Scientist: This site on a bacterial polymerase nucleotidyl transferase domain-containing protein mixes hydrophobic side chains with acidic and basic ones. How does a nanobody cover the greasy parts without leaving buried charges unpaired?

The target is: MTDRLTIDREALAAFCRSNGIRKLSLFGSALRDDFGPESDVDVLVEFEEGVRPSLLTLAGLEARLRPFFGGRRVDLGRPEDLHPALADRIMRSAERQYERA

The starting nanobody is: QVQLVESGGGLVQAGGSLRLSCTASGRTVSDFNMAWFRQAPGKERDRVSAIFSDGGVTWYHDSVKGRFTISRDNAKNTVYLQMNSLKPEDTAVYYCAATNSYFFYRERRYRYWGQGTQVTVSS

Backbone model:
């Protein structure tokens, strides 16, 4: 499913490092058969220890991530932003796109 | 694009029951994480219940758990909120909302909203 997205992995890694992101994953519709050219991209991020971005910062990252996903709207959040009823399932099924070594 | 229309509100005595309906047009309700919110006069809008697109998992705020039931009828493109054992503190305008986001713990992530339906519970 994520193979419908052509992602510049080197550029994405540089973006993540410069913004304190230790792990970035895709989930949701990007992993399903109904993912299409107008689908939003659901993105899960985990930040480096001590990095506590504001809601404004998260919104900015959301906008700046769009070029990596063909200009699609990005819905960005952290594991703690997931609804508790779904968090475990989503975390197990998410596909990693970047992780700090 | 989706439009949501609520119905089923009204005046009911404490202890009574109401069923709210939220009918969607334009898109299938099963494509969204759907929620009911409520807003009492002078108070912030609160989350009441949700039904998730992933397998139809449901969630309830503690203040309504055991009394309210959310359900979905895909054939009618409608989400329901069955409200039993109603209390005066349940009095509010009830809103149906929909989102594609999985980060829907916060109200601001809901993209589509109905106009609201008034529920008044008399003591």
């Amino acid at each position: 499913m994520t193979d419908r997205l052509t992602i510049d992995r080197e550029a994405l890694a540089a973006f993540c490092r410069s913004n304190g992101i230790r792990k970035l994953s895709l989930f949701g519709s990007a992993l399903r058969d109904d993912f299409g050219p107008e689908s939003d991209v659901d993105v899960l991020v985990e930040f480096e220890e001590g990095v506590r971005p504001s809601l404004l910062t998260l919104a900015g990252l959301e906008a700046r991530l769009r070029p990596f996903f063909g200009g699609r709207r990005v819905d960005l959040g952290r594991p703690e932003d997931l609804h508790p009823a779904l968090a475990d399932r989503i975390m197990r099924s998410a596909e990693r796109q970047y992780e700090r070594a | 694009q989706v439009q949501l229309v609520e119905s089923g509100g009204g005046l009911v005595q404490a202890g009574g029951s109401l069923r709210l309906s939220c009918t969607a047009s334009g898109r299938t309700v099963s494509d969204f994480n759907m929620a009911w919110f409520r807003q009492a006069p002078g108070k912030e809008r609160d989350r009441v219940s949700a039904i998730f697109s992933d397998g139809g998992v449901t969630w309830y705020h503690d203040s309504v758990k055991g009394r309210f039931t959310i359900s979905r009828d895909n054939a009618k493109n409608t989400v329901y909120l069955q409200m039993n054992s109603l209390k005066p503190e349940d009095t509010a305008v009830y809103y149906c909302a929909a989102t594609n986001s999985y980060f829907f713990y916060r109200e601001r992530r809901y993209r589509y909203w109905g106009q609201g339906t008034q529920v008044t519970v008399s003591s």

Colleague: All the structures and binding effects here are computed predictions, not laboratory measurements. At the start, the binder's CDR3 loop lies across target Phe27 and the strand from Asp75 to Gly77, while CDR2 meets the target loop around His83.

Scientist: What happens with Tyr105 to Asp and Arg109 to His, in the binder's CDR3?

Colleague: The pair is predicted to be tolerated, and the start remains the running best. Position 105 gives up packing against target His83 and Pro84, and 109 loses its salt bridge to target Asp75. The contacts don't explain why this costs so little.

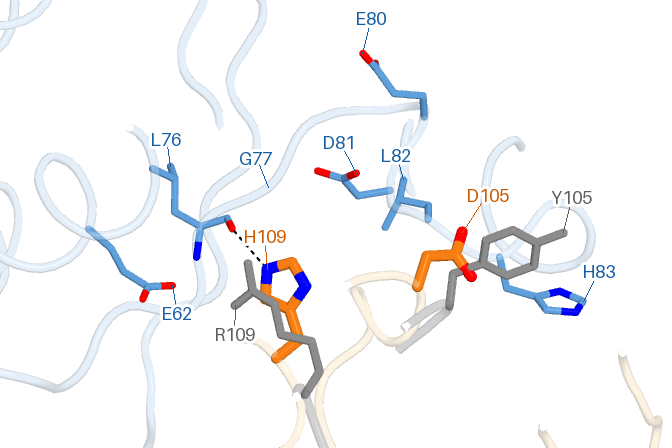
Tyr105 to Asp and Arg109 to His near target Glu62, Leu76 and Asp81, with old side chains gray, new ones orange and target residues blue. Dashes in these pictures mark polar contacts in a single prediction; only those that persist from model to model count as bonds in the text.

Scientist: And Tyr102 to Ile with Phe103 to Leu, in the same loop?

Colleague: The modelled interaction gets weaker, with no reliable placement of the binder. Both rings originally touch target Phe27, and Phe103 also meets target Leu44, Leu76 and Leu82. Smaller aliphatic groups may cover this hydrophobic patch poorly.

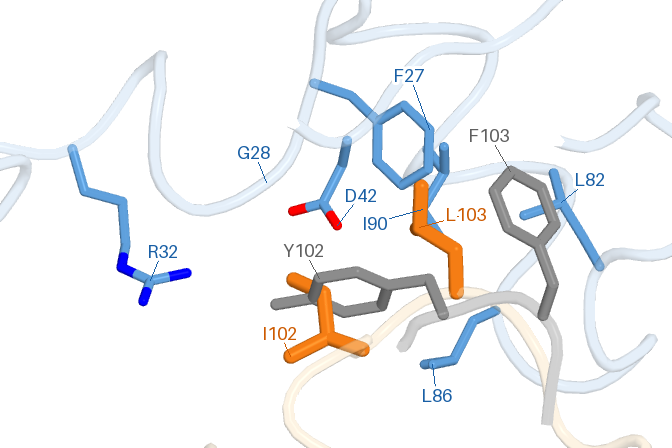
Tyr102 to Ile and Phe103 to Leu, overlaid on the earlier pose near target Phe27, Arg32 and Leu82.

Scientist: What about Phe103 to Thr with Arg111 to Trp?

Colleague: That is predicted to be damaging, and the pose is uncertain. Removing binder Arg111 could ease repulsion from target Arg73, but small, polar threonine probably cannot replace the phenyl ring's packing.

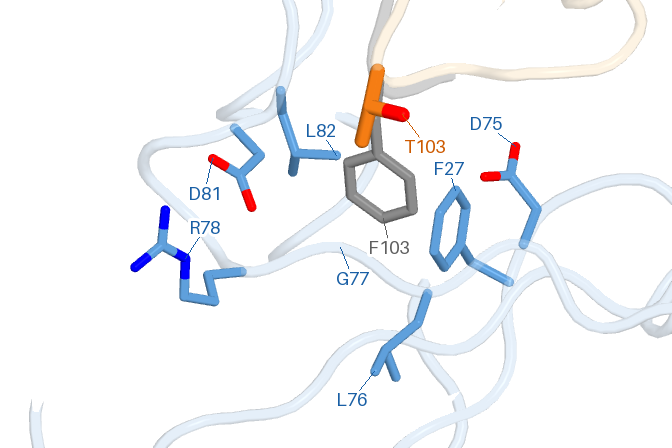
Phe103 to Thr near target Phe27, Leu76 and Leu82.

Scientist: Tyr102 to Pro with Phe104 to Gln?

Colleague: The modelled interaction weakens, leaving no dependable pose. Proline cannot make tyrosine's hydrogen bond to target Arg32, and glutamine replaces a ring resting against target His83 and Leu86. Either could matter.

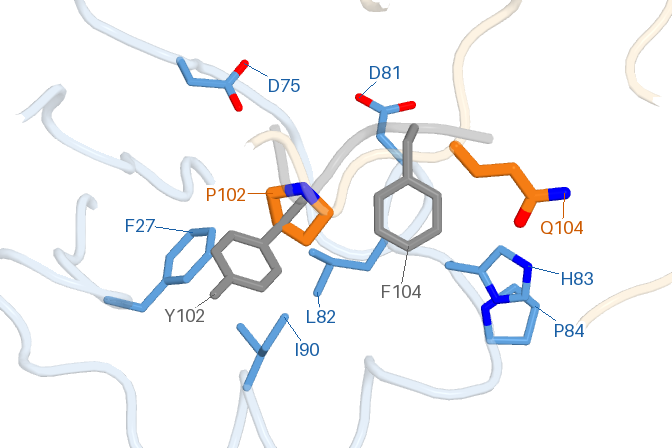
Tyr102 to Pro and Phe104 to Gln near target Phe27 and His83.

Scientist: How about Gly55 to Asn in CDR2, with Phe103 to Trp?

Colleague: This variant is predicted to be damaging and cannot be placed confidently. Binder Gly55 has no consistent target contact. Tryptophan may be too bulky at 103, though losing glycine's flexibility could also hurt.

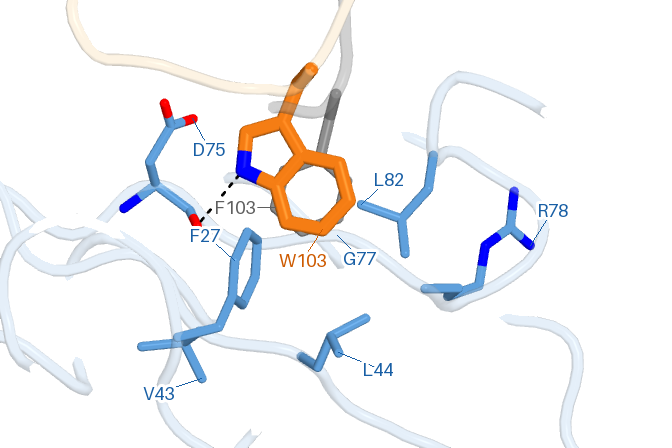
Phe103 to Trp near target Phe27, Val43 and Leu44.

Scientist: Phe103 to Leu with Arg108 to Tyr?

Colleague: Predicted binding gets weaker, and the new contacts are unresolved. Binder Arg108 originally leans on target Leu55, in a helix, but losing Phe103 is the recurring suspect.

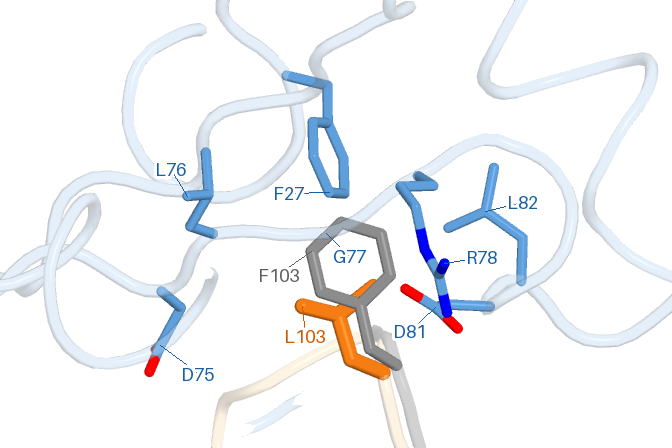
Phe103 to Leu near target Phe27, Gly77 and Leu82.

Scientist: What of Tyr102 to Trp with Phe104 to Met?

Colleague: The pair is predicted to be advantageous and becomes the running best. Trp102 loses the bond to target Arg32, but spans target Phe27 and Leu86 and hydrogen-bonds through its backbone to target Asp75. Met104 only grazes the surface, while binder Tyr105 gains a backbone hydrogen bond with target Asp81. Together they may seat the loop better.

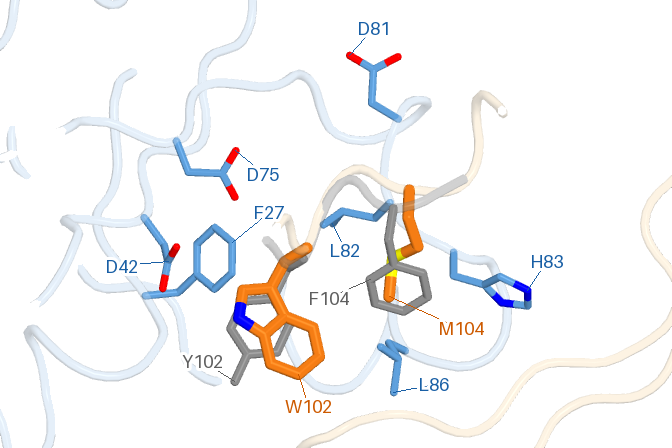
Tyr102 to Trp and Phe104 to Met near target Phe27, Asp75 and Leu86.

Scientist: And Tyr105 to His?

Colleague: It is predicted to be tolerated, but isn't carried forward. Histidine loses contact with target His83 while keeping the backbone bond to target Asp81 and packing against target Pro84, so a smaller ring apparently suffices.

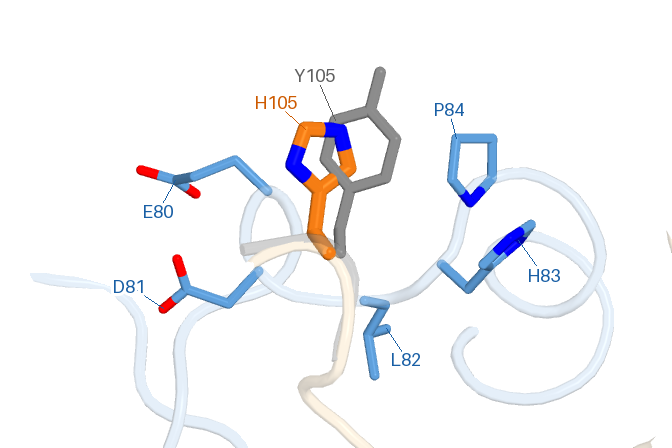
Tyr105 to His near target Asp81, His83 and Pro84.

Scientist: Trp59 to Leu, in CDR2?

Colleague: The modelled interaction gets weaker. Tryptophan covers target His83 and Ala85, whereas leucine reaches only His83, and binder Tyr105 loses its backbone bond to target Asp81. The broad ring may steady neighbouring contacts.

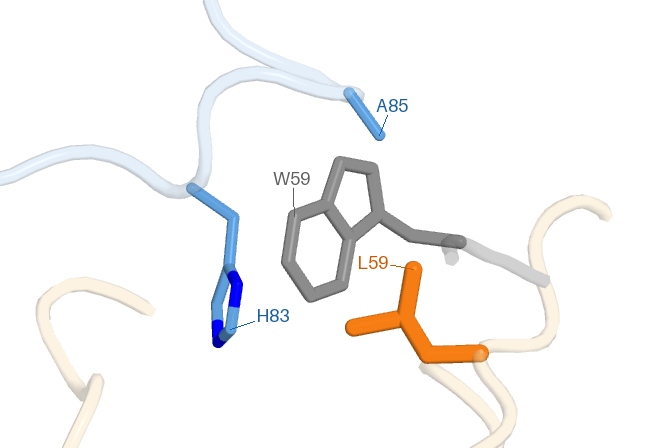
Trp59 to Leu beside target His83 and Ala85.

Scientist: What about Tyr105 to His with Arg108 to Asn?

Colleague: The modelled interaction gets stronger, and both are kept. Asn108 lets go of target Leu55, while binder Arg106 gains packing against target Asp81. Since His105 alone is neutral, Asn108 seems to make the difference here, perhaps by letting the loop settle.

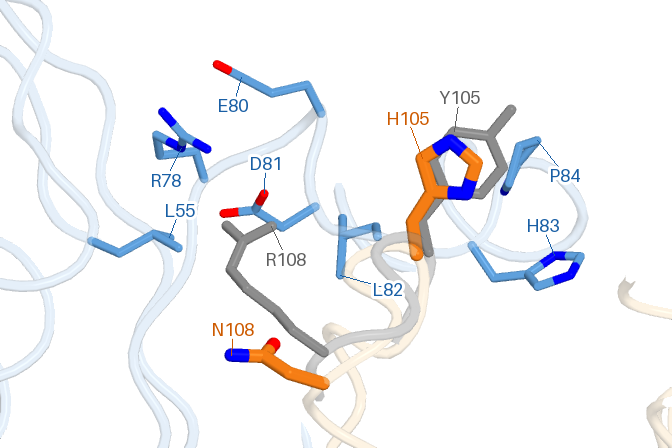
Tyr105 to His and Arg108 to Asn near target Leu55, Asp81 and Pro84.

Scientist: Val57 to Thr, in CDR2?

Colleague: This substitution is predicted to be advantageous and joins the running best. Valine only brushes target Leu86 and Arg89, while threonine rests against Leu86. Its similar shape with an added hydroxyl may suit this partly polar edge.

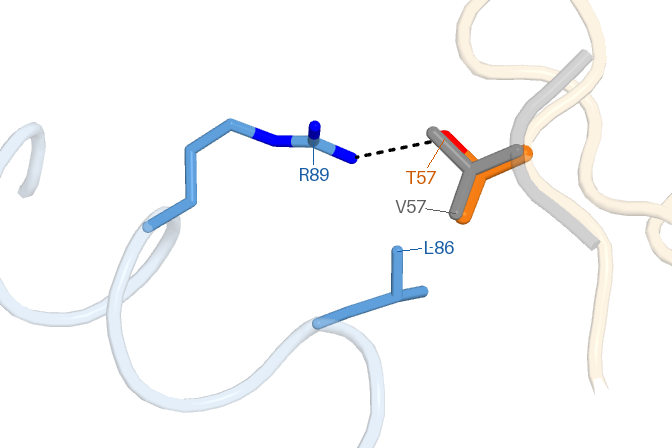
Val57 to Thr beside target Leu86 and Arg89.

Scientist: And Asp54 to Glu in CDR2, with Phe103 to Ser?

Colleague: The modelled interaction gets much weaker, with no trustworthy pose. Serine cannot supply the ring's hydrophobic surface, and the longer glutamate might disturb the salt bridge from binder Asp54 to target Arg89.

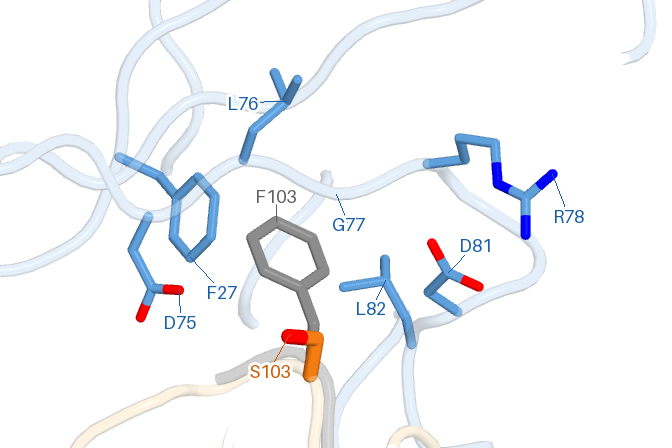
Phe103 to Ser near target Phe27, Leu76 and Leu82.

Scientist: What does Asp54 to Ser do?

Colleague: It is predicted to be damaging. The salt bridge to target Arg89 disappears, along with binder Thr57's packing and Trp102's backbone bond. That charge pair probably helps position CDR2.

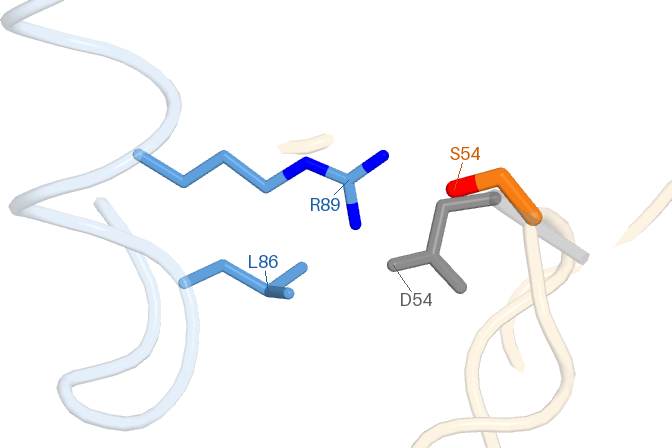
Asp54 to Ser near target Leu86 and Arg89.

Scientist: Ser101 to Pro, in CDR3?

Colleague: Predicted binding gets far weaker. The hydrogen bond to target Asp75 goes and the pose shifts. Binder Trp102 finds new contacts, but binder Phe52 leaves target His83 and Leu86, and the Asp54 salt bridge breaks. Proline donates no hydrogen bond and may distort the loop.

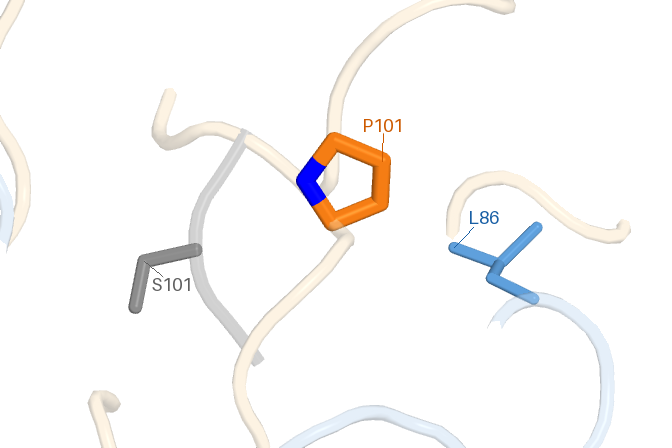
Ser101 to Pro near target Leu86, with the old binder overlaid on the new pose.

Scientist: How about Ser101 to Arg with Arg106 to Trp?

Colleague: They are predicted to be severely damaging. Arg101 forms salt bridges with target Glu62 and Asp75, but approaches the like-charged target Arg73. Trp106 still touches target Leu55 but loses arginine's salt bridge to target Asp81, and binder His105 loses its backbone bond there. The new charge pairs apparently cannot compensate.

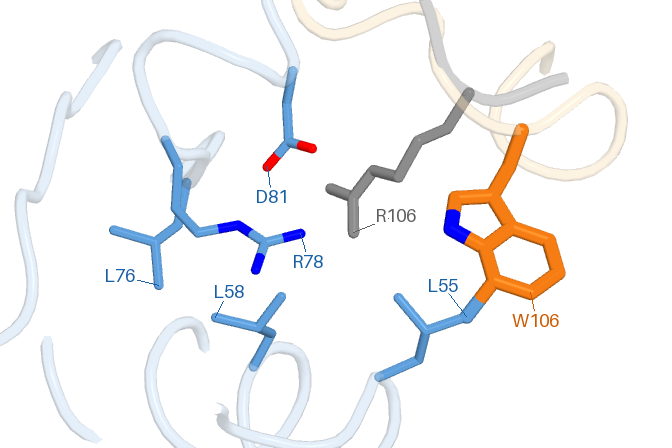
Arg106 to Trp near target Leu55, Leu58 and Asp81.

Scientist: Asn100 to Arg with Arg109 to Ser, both in CDR3?

Colleague: The modelled interaction gets stronger, making this the running best. Arg100 turns a glancing contact with target Asp40 into a salt bridge, despite nearby target Arg73. Ser109 gives up bridges to target Glu62 and Asp75, while binder Met104 gains a backbone bond with target Asp81. The gains seem to outweigh the losses, though neither substitution is isolated.

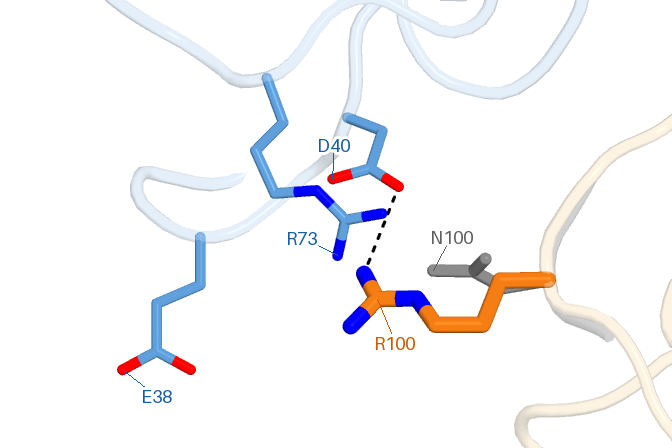
Asn100 to Arg near target Glu38, Asp40 and Arg73.

Scientist: And Arg100 to Tyr with Phe103 to Gln?

Colleague: That variant is predicted to be very damaging, and its placement is unreliable. Tyrosine lacks the charge to pair with target Asp40, and glutamine's amide probably suits the hydrophobic patch poorly.

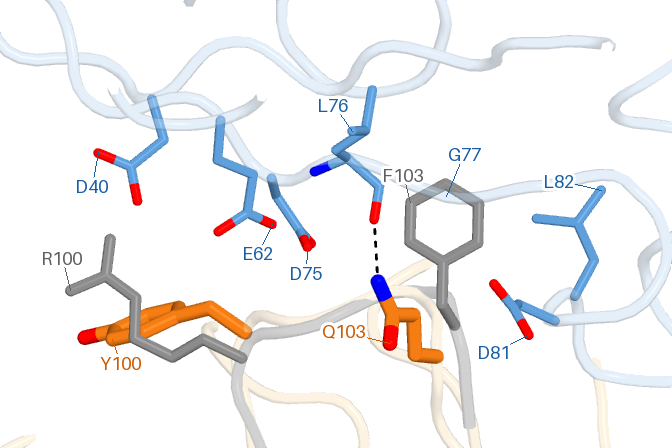
Arg100 to Tyr and Phe103 to Gln near target Asp40, Leu76 and Leu82.

Scientist: What about Asp54 to Phe with Arg106 to Lys?

Colleague: The modelled interaction gets much weaker. Phe54 lies against target Leu86 and Arg89 without a salt bridge. Lys106 stays positive yet holds neither target Leu55 nor Asp81, and binder His105 loses its backbone bond. Arginine's reach and shape may matter as well as its charge.

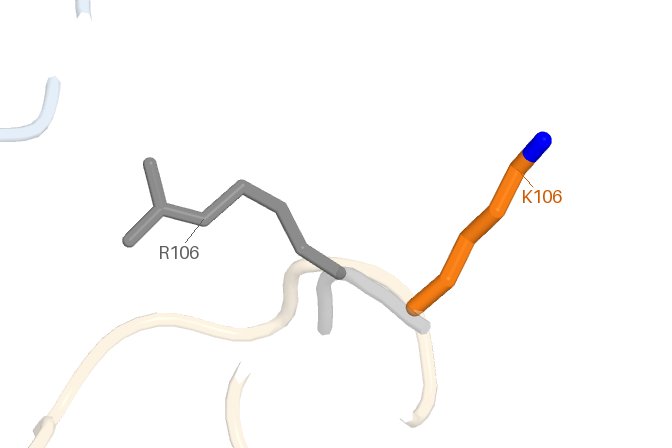
Arg106 to Lys, with the old binder overlaid on the new pose.

Scientist: Which design is best overall?

Colleague: The one carrying Thr57, Arg100, Trp102, Met104, His105, Asn108 and Ser109, whose modelled interaction is far stronger than the start's, with a confidently predicted interface.

Its sequence is: QVQLVESGGGLVQAGGSLRLSCTASGRTVSDFNMAWFRQAPGKERDRVSAIFSDGGTTWYHDSVKGRFTISRDNAKNTVYLQMNSLKPEDTAVYYCAATRSWFMHRENSYRYWGQGTQVTVSS

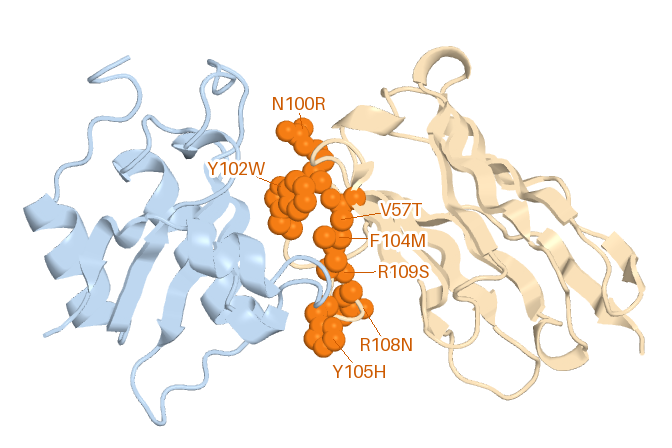
The final complex, with the target pale blue, the binder pale orange and side chains that differ from the start as orange spheres.

Scientist: So what does this target want from a binder?

Colleague: The predictions favor an aromatic centre, with binder Phe103 against target Phe27, Leu44, Leu76 and Leu82, and Trp102 alongside. Every variant replacing Phe103 fares worse, although each carries a second substitution. In CDR2, they favor the rings of Phe52 and Trp59 around target His83, and a small threonine at 57 against target Leu86.

Around that centre, they favor well-placed polar partners: binder Asp54 with target Arg89, Arg100 with target Asp40, Ser101 with target Asp75, and Arg106 plus the backbone of 104 and 105 with target Asp81. Binder position 105 accepts a smaller ring, and arginine is dispensable at 108 and 109. The predictions argue against proline at 101, leucine at 59, removing the charge at 54, and adding salt bridges at the expense of the bonds around target Asp81.